An arginine on a helix of the target, a Planctomycete-type cytochrome c domain-containing protein from a Terriglobia bacterium, sits at the center of this site, with aromatic side chains to one side and an acidic loop to the other. The binder is a 124-residue nanobody (VHH).

Target sequence: MRLALFLFAAPLFAKVNFVRDVKPILETYCVRCHGDERAMKHFRVDRKEWAMRRITPGNPDDSTLYLSAKTGFMPPGPEKIPPERLETLRRWIAEGARWPKNLQLRPAPR

Starting nanobody: DVQLVESGGGLVQPGGSLRLSCAYSGSSYRLLAVDWYRQAPGKERELVAGINVAGTNYADSTNYADSVKGRFTISRDSAKNTVYLQMNSLKPEDTAVYYCNAYFRRGTQLYGYWGQGTQVTVSS

The predicted pose of the binder on its target:
Amino acid sequence: MRLALFLFAAPLFAKVNFVRDVKPILETYCVRCHGDERAMKHFRVDRKEWAMRRITPGNPDDSTLYLSAKTGFMPPGPEKIPPERLETLRRWIAEGARWPKNLQLRPAPR
Amino acid sequence: DVQLVESGGGLVQPGGSLRLSCAYSGSSYRLLAVDWYRQAPGKERELVAGINVAGTNYADSTNYADSVKGRFTISRDSAKNTVYLQMNSLKPEDTAVYYCNAYFRRGTQLYGYWGQGTQVTVSS
């Protein structure tokens, strides 16, 4: 009851924030294999200009980053992106996929 | 079943130009992205240029490797189901087999395909 009230208030006041909400997801699940140190399949998501080749702002269903995560194709192996984090990525893309200028991602510690 | 066919490779002198084509087929598939890669003998395959082909409601997004910026241009002609790589001011170090790699959506499924490659040789 009180928790539901706070949950309703949060969506009305905040868009998905890249640094707070998206960066941890990408650093945890994507950048280890698709970053500066390693670019598996020669594809990078650690910098905005390369990541936007896989992101169609405003359209998650046409964004290969989201589709590969949603279908479980990426990341390979048993560690998959949890559904709530997938929804965060979807919302971020639907809201325009804002990415702060000159912010490069780094792999999260295991 | 999607087919990708590269064409337009060949022998050219330094400073010359070539236009590579990546033609695709598959009427039930929606093209999402095309990348051009190249591989020189004894080297790893490297990304050269890419395009995110958003629908007409969004501008296409392109990016280029630093070694080709200002010389190469990727573009799309959706009416001909073709993506182009215009290569100007070619250098001997651009010599490689060039591959297109394309991603499609059909329903909720994502598909990726590679072409067979086309040789580009820049030599006097």
């Amino acid at each position: 009851m009180r928790l539901a009230l706070f949950l309703f208030a949060a969506p009305l006041f905040a868009k998905v924030n890249f640094v707070r909400d998206v960066k941890p997801i990408l650093e945890t699940y994507c950048v280890r294999c698709h970053g500066d140190e390693r670019a598996m399949k020669h594809f990078r998501v650690d910098r905005k200009e390369w990541a936007m080749r896989r992101i169609t702002p405003g359209n998650p269903d046409d964004s290969t980053l989201y589709l590969s995560a949603k279908t479980g194709f990426m990341p390979p192996g048993p560690e998959k992106i949890p559904p709530e984090r997938l929804e965060t990525l979807r919302r971020w893309i639907a809201e325009g996929a804002r990415w702060p200028k000159n912010l490069q991602l780094r792999p999260a510690p295991r | 079943d999607v087919q990708l066919v590269e064409s337009g490779g060949g022998l050219v002198q330094p400073g010359g130009s070539l236009r590579l084509s990546c033609a695709y087929s598959g009427s039930s598939y929606r093209l999402l992205a095309v990348d051009w890669y190249r591989q020189a003998p004894g080297k790893e395959r490297e990304l050269v240029a890419g395009i995110n082909v958003a629908g007409t409601n969004y501008a296409d997004s392109t990016n280029y490797a630093d070694s080709v910026k200002g010389r190469f241009t990727i573009s799309r002609d959706s009416a001909k189901n073709t993506v182009y790589l215009q290569m100007n001011s070619l250098k001997p170090e651009d010599t490689a087999v060039y591959y297109c790699n394309a991603y499609f959506r059909r329903g909720t499924q994502l598909y990726g395909y590679w072409g067979q490659g086309t040789q580009v040789t820049v030599s006097s």

All structures and changes in binding described here come from computation, not measurement. Numbering runs sequentially along each chain and follows no antibody scheme. Each candidate carries mutations made in the running best nanobody and is compared with it.

The central arginine is target R53. At the start it forms a salt bridge with binder D35 and lies against binder L47, N52 and N63. In the acidic loop, target D62 pairs with binder R30 and R105.

## Candidate 1: Y58R

Per the model, Y58R in CDR2 probably lowers affinity for the target sharply. The tyrosine has no steady contact with the target, yet with arginine in its place the nanobody cannot be positioned reliably. The contacts do not explain the loss, and the starting design remains the running best.

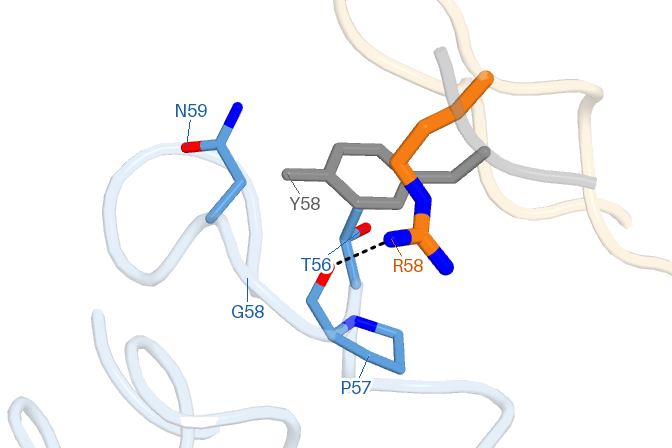
Y58R beside target T56, P57, G58 and N59, with the old side chain in gray, the new one in orange and target residues in blue. Only one of the repeated predictions is pictured each time, with dashes for its possible hydrogen bonds; the text goes by what most predictions agree on, which may be fewer bonds.

## Candidate 2: Y58T

The Y58T variant probably binds far less strongly, according to the prediction. Small, neutral threonine also leaves the binding mode uncertain, so arginine's charge and length cannot be the whole problem at this position. The tyrosine stays.

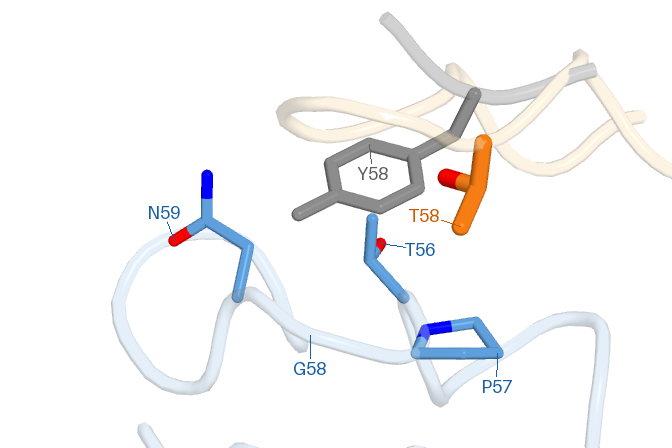
Y58T, laid onto the earlier design's pose, near target T56 through N59.

## Candidate 3: L110P

With L110P in CDR3, predicted binding deteriorates relative to the running best. The leucine rests against T64, L67 and S68 on a target helix, whereas the proline variant has no dependable placement. Proline has a shorter reach and constrains the backbone, either of which could disturb that fit. L110 is kept.

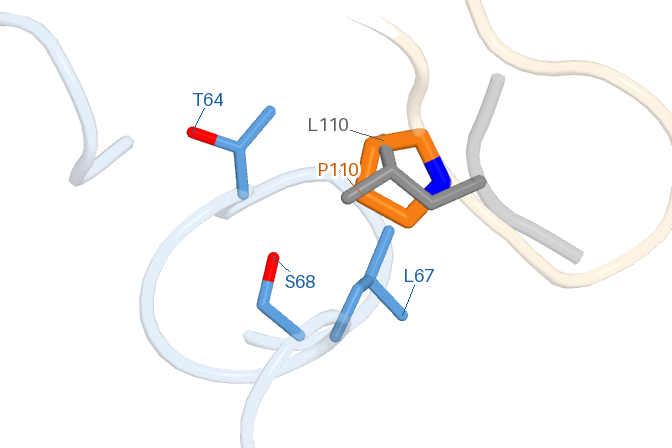
L110P facing target T64, L67 and S68.

## Candidate 4: N52K

The model suggests that N52K in CDR2 greatly lowers affinity. The asparagine hydrogen-bonds to the backbone of target M52 and I55 and to target T56, while leaning on target R53. With lysine, no convincing complex emerges. A long chain ending in a charged amine presumably cannot reproduce the bonds of a compact amide, and the mutation is dropped.

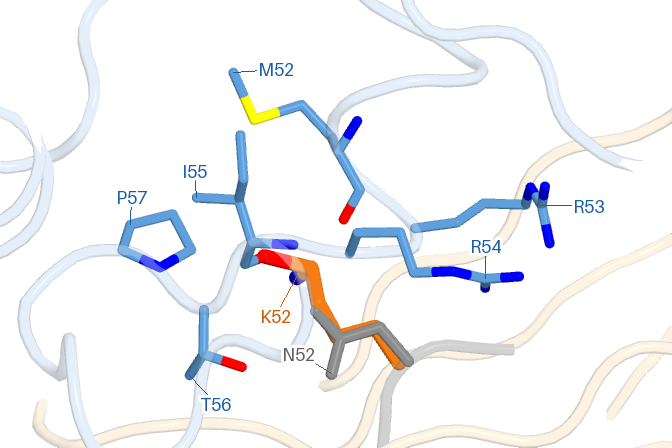
N52K alongside the target stretch from M52 to P57.

## Candidate 5: D35S

The D35S variant, altered in CDR1, is expected to bind much less strongly. The aspartate forms salt bridges with target R53 and R54, and the serine version cannot be placed with confidence. These adjacent arginines likely need a countercharge that a short, neutral side chain cannot supply. D35 stays.

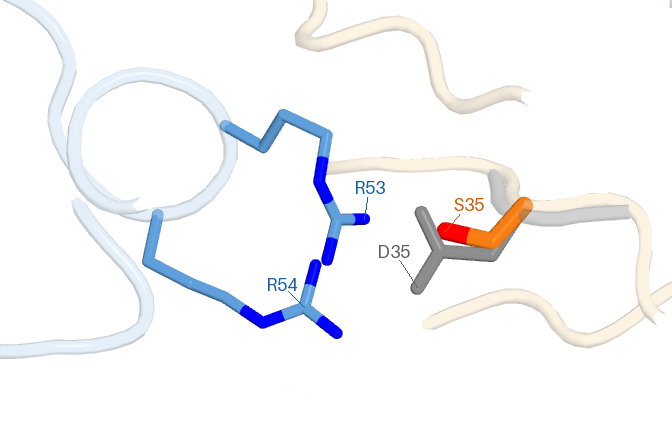
D35S, superimposed on the earlier design's pose, with target R53 and R54.

## Candidate 6: N52R and Y103V

With N52R in CDR2 and Y103V in CDR3, computed binding deteriorates severely. The pair removes the asparagine that bonds to target M52, I55 and T56, along with a tyrosine that only grazes target R54 and T64. The resulting interface is unresolved. The N52K result casts suspicion on position 52, but the two effects cannot be separated, and neither mutation is kept.

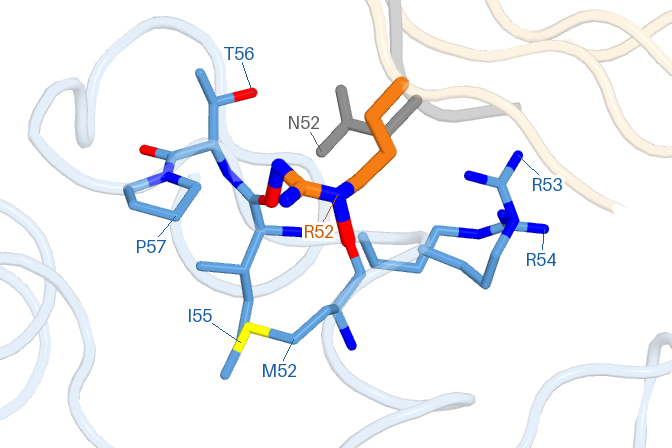
N52R next to target M52 through P57.

## Candidate 7: N52S

Per the model, N52S probably causes a large drop in affinity. Serine is small and can hydrogen-bond, yet it too leaves the nanobody without a settled orientation. Excess bulk or charge therefore cannot explain every loss here. More likely, the amide of N52 has just the reach and geometry to meet the target backbone, and it is retained.

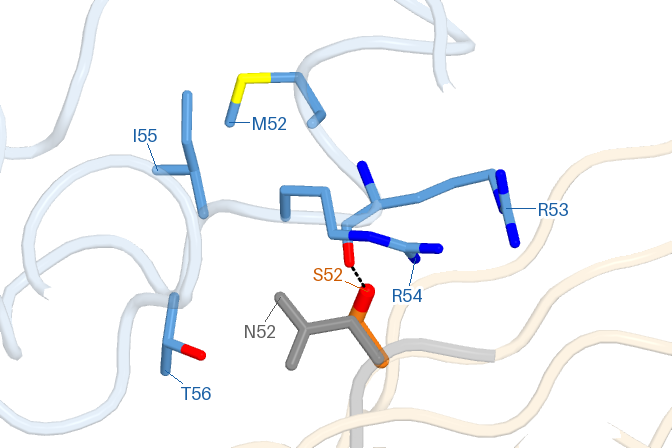
N52S with target M52, R53, R54, I55 and T56.

## Candidate 8: Y58L

The Y58L variant is predicted to bind far less strongly. Hydrophobic leucine gives no more certain a complex than arginine or threonine does. The tyrosine may support the shape of CDR2, although its lack of stable target contacts leaves the cause open. The starting design is still the running best.

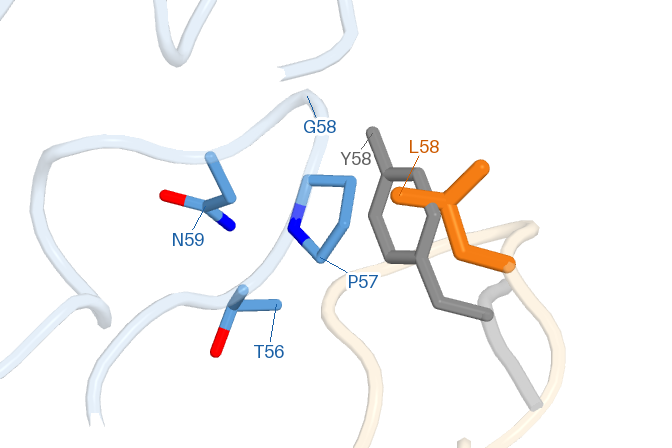
Y58L near target T56, P57, G58 and N59.

## Candidate 9: A33N

With A33N in CDR1, predicted binding improves. Alanine only brushes target R53 and R54, while asparagine hydrogen-bonds to the backbone of target R53 and to target T64. These polar links appear to outweigh the loss of a hydrogen bond between binder Y37 and the backbone of target K41. This candidate becomes the running best.

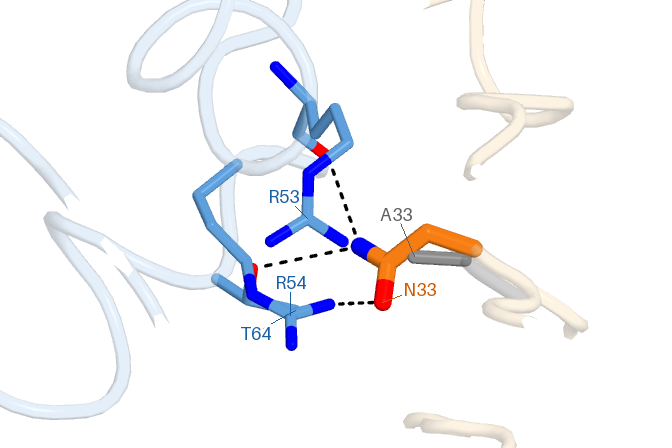
A33N among target R53, R54 and T64.

## Candidate 10: A54R

Per the model, A54R in CDR2 probably boosts affinity. The alanine touches target D62, and the arginine keeps that contact while extending to target T56. Positive charge may suit the acidic loop, but no salt bridge appears, so broader packing is the better-supported explanation. Binder N52 loses its bond to the backbone of target M52. A54R is carried forward with A33N.

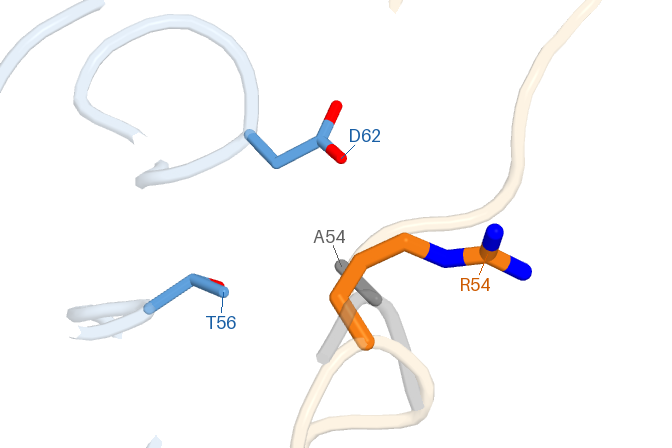
A54R against target T56 and D62.

## Candidate 11: G50V and G55R

The variant with G50V and G55R, both in CDR2, is expected to bind more strongly. Binder G50 hardly reaches target R53, whereas valine nestles against target F43, W50 and R53. Binder G55 has no lasting contact, whereas arginine lies along target T56 and P57 and hydrogen-bonds to the backbone of target M52, despite the like charge of target R53 nearby.

Elsewhere, binder N33 gains contact with target R54, and binder L47 meets target M40 through packing and a backbone-to-backbone hydrogen bond. Binder D35 loses its salt bridge to target R53, and binder N63 its packing against target E49 and R53. This comparison cannot divide the credit, and both mutations enter the running best.

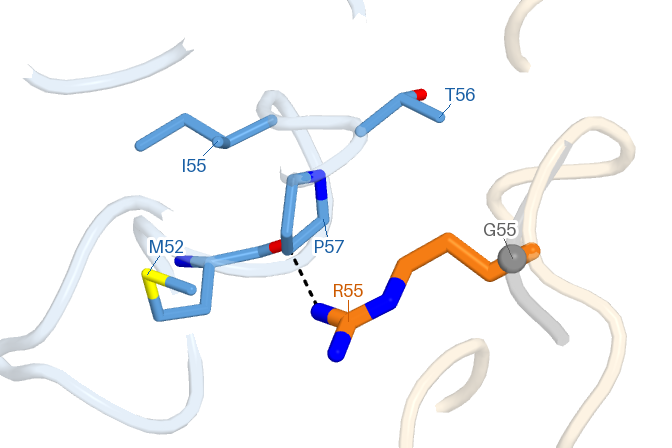
G55R with target M52, I55, T56 and P57.

## Candidate 12: V50F

With V50F, modelled binding deteriorates. Phenylalanine still meets target W50 and R53 but gives up target F43. Binder N33 also loses its bond to the backbone of target R53, and binder E44 its packing and salt bridge with target K41. The ring is plausibly too large for this space and shifts its surroundings. Valine stays.

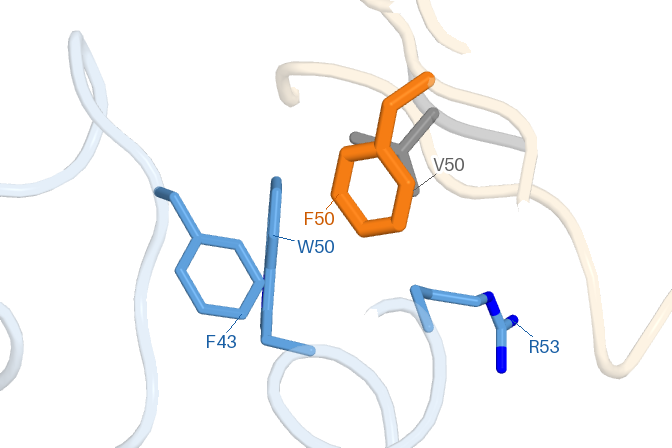
V50F beside target F43, W50 and R53.

## Candidate 13: N33W

The model indicates that N33W probably lowers affinity by a wide margin. Tryptophan presses against target R54 and T64 but lacks the asparagine's hydrogen bonds. Farther off, binder L47 parts from target M40 and binder V50 from target F43, suggesting that the bulky indole pushes the nanobody out of register. N33 is kept.

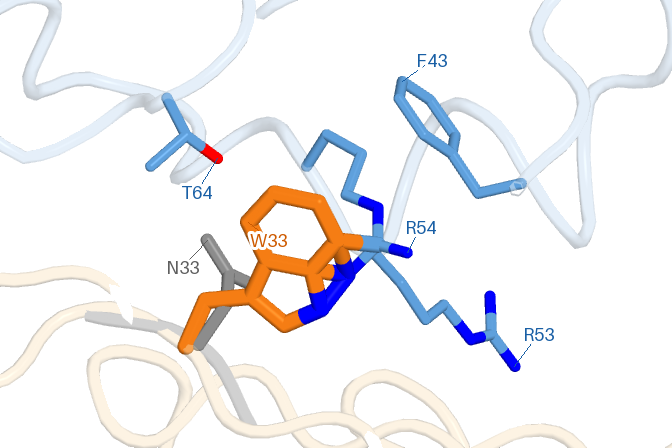
N33W with target F43, R53, R54 and T64.

## Candidate 14: N33W and L110Q

The variant combining N33W and L110Q is predicted to bind much less strongly. Here the tryptophan does hydrogen-bond to target T64, though still not to the backbone of target R53. The glutamine touches target T64 and bonds to target S68, but loses leucine's hydrophobic contact with target L67.

Binder L47 and V50 both leave target F43, and the salt bridge from binder E44 to target K41 breaks. Since N33W alone is already very costly in the model, the share due to L110Q is unknown. Neither mutation is adopted.

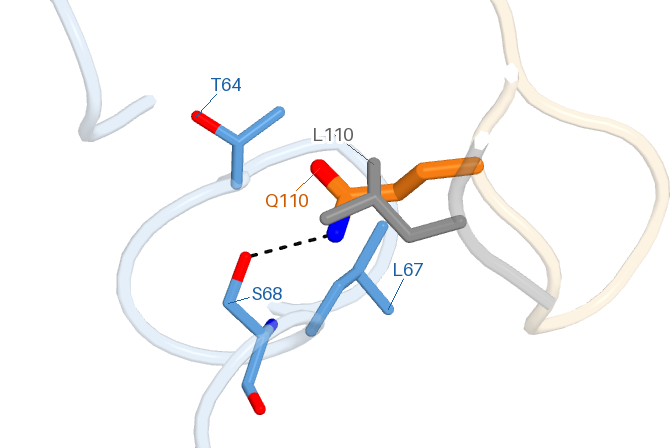
L110Q opposite target T64, L67 and S68.

## Candidate 15: R55G

With the reversion R55G, predicted binding deteriorates. Glycine gives up the arginine's bond to the backbone of target M52 and its packing along target T56 and P57. Binder N33 also loses contact with target R54, and binder L47 with target M40. Because binder V50 is still present, this candidate isolates a contribution from the arginine, which stays in the running best.

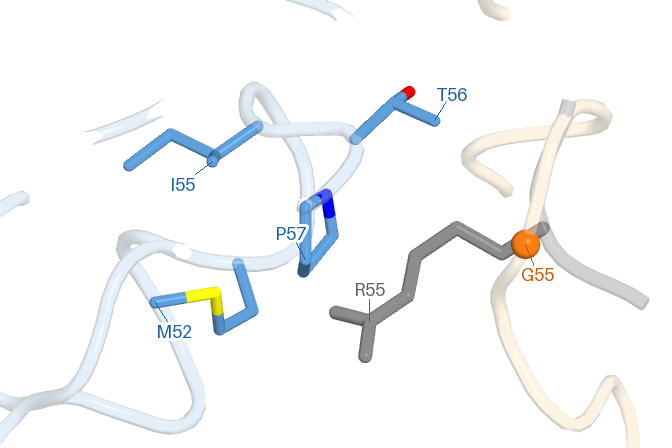
R55G near target M52, I55, T56 and P57.

## Candidate 16: R105P and L110Y

Per the model, R105P and L110Y together in CDR3 probably lower affinity steeply. Binder R105 forms a salt bridge with target D62, bonds to the backbone of target D61 and lies against target D61 and L67, while binder L110 covers the adjoining helix. The double mutant yields no trustworthy arrangement. Lost charge, a constrained loop and a larger ring could each contribute, and both mutations are discarded.

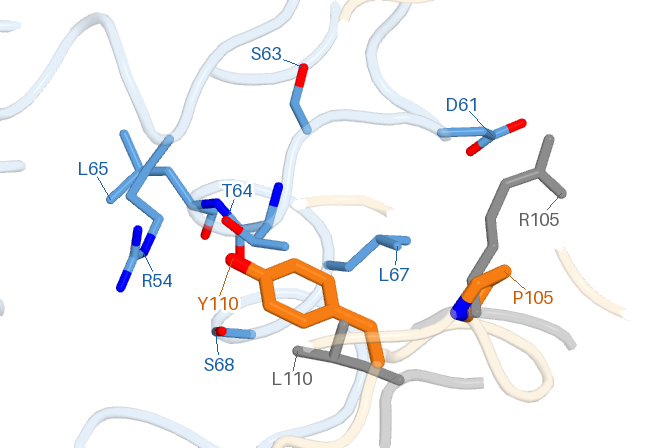
R105P and L110Y, overlaid on the earlier design's pose, with target residues including D61, T64, L67 and S68.

## Candidate 17: L110N

The L110N variant is computed to bind far less strongly. Asparagine is close to leucine in size but polar, and the fit against target T64, L67 and S68 gives way to an ill-defined complex. Taken with the other substitutions here, this suggests a need for both leucine's shape and its hydrophobicity. L110 remains.

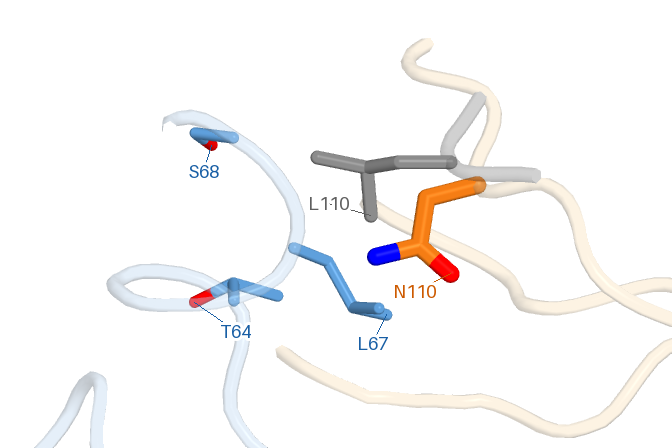
L110N, placed on the earlier design's pose, facing target T64, L67 and S68.

## Candidate 18: R55I

With R55I, predicted binding deteriorates sharply. Isoleucine's side chain cannot replace the arginine's hydrogen bond to the backbone of target M52, and the model finds no secure placement. Glycine also lacks that bond but costs less, so the branched side chain may additionally crowd the interface or strain CDR2. The arginine is retained.

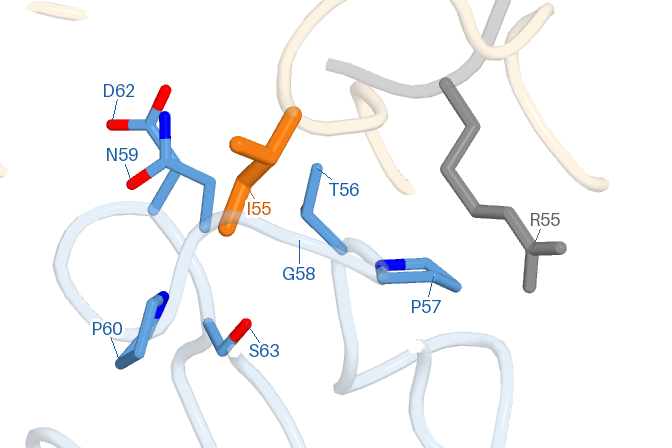
R55I, laid onto the earlier design's pose, with target residues including T56, P57 and D62.

## The overall best design

Candidate 11 is the overall best, carrying A33N, G50V, A54R and G55R. It is predicted to bind far better than the starting design, and its interface is modelled with confidence.

Final nanobody: DVQLVESGGGLVQPGGSLRLSCAYSGSSYRLLNVDWYRQAPGKERELVAVINVRRTNYADSTNYADSVKGRFTISRDSAKNTVYLQMNSLKPEDTAVYYCNAYFRRGTQLYGYWGQGTQVTVSS

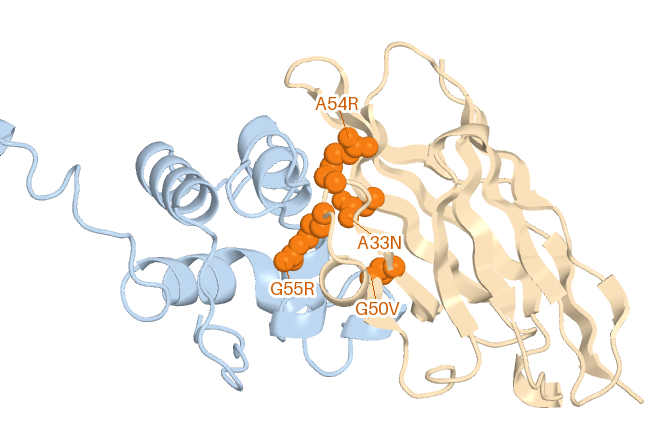
The whole final complex, with the target in pale blue, the binder in pale orange and the side chains that differ from the start as orange spheres.

## What this target wants from a binder

The predictions favor hydrogen bonds to the target backbone between M52 and I55. Compact asparagines at binder positions 33 and 52 supply them, as does a long arginine at 55. They also favor complementary charge, with binder D35 facing target R54. Binder R30 and R105 pair with target D62, and binder E44 with target K41, though none of these is tested alone.

For packing, the model prefers moderately sized aliphatic side chains: valine at binder position 50, beside framework L47, against target F43 and W50, and leucine at binder position 110 against target T64, L67 and S68. Arginine at binder position 54 adds coverage of target T56 while touching target D62. Binder Y58 is worth keeping even though no steady contact accounts for it.

On the binder, the predictions argue against large aromatics at 33 or 50, removing the acid at 35, replacing the amide at 52, glycine or isoleucine at 55, and proline or a polar residue at 110.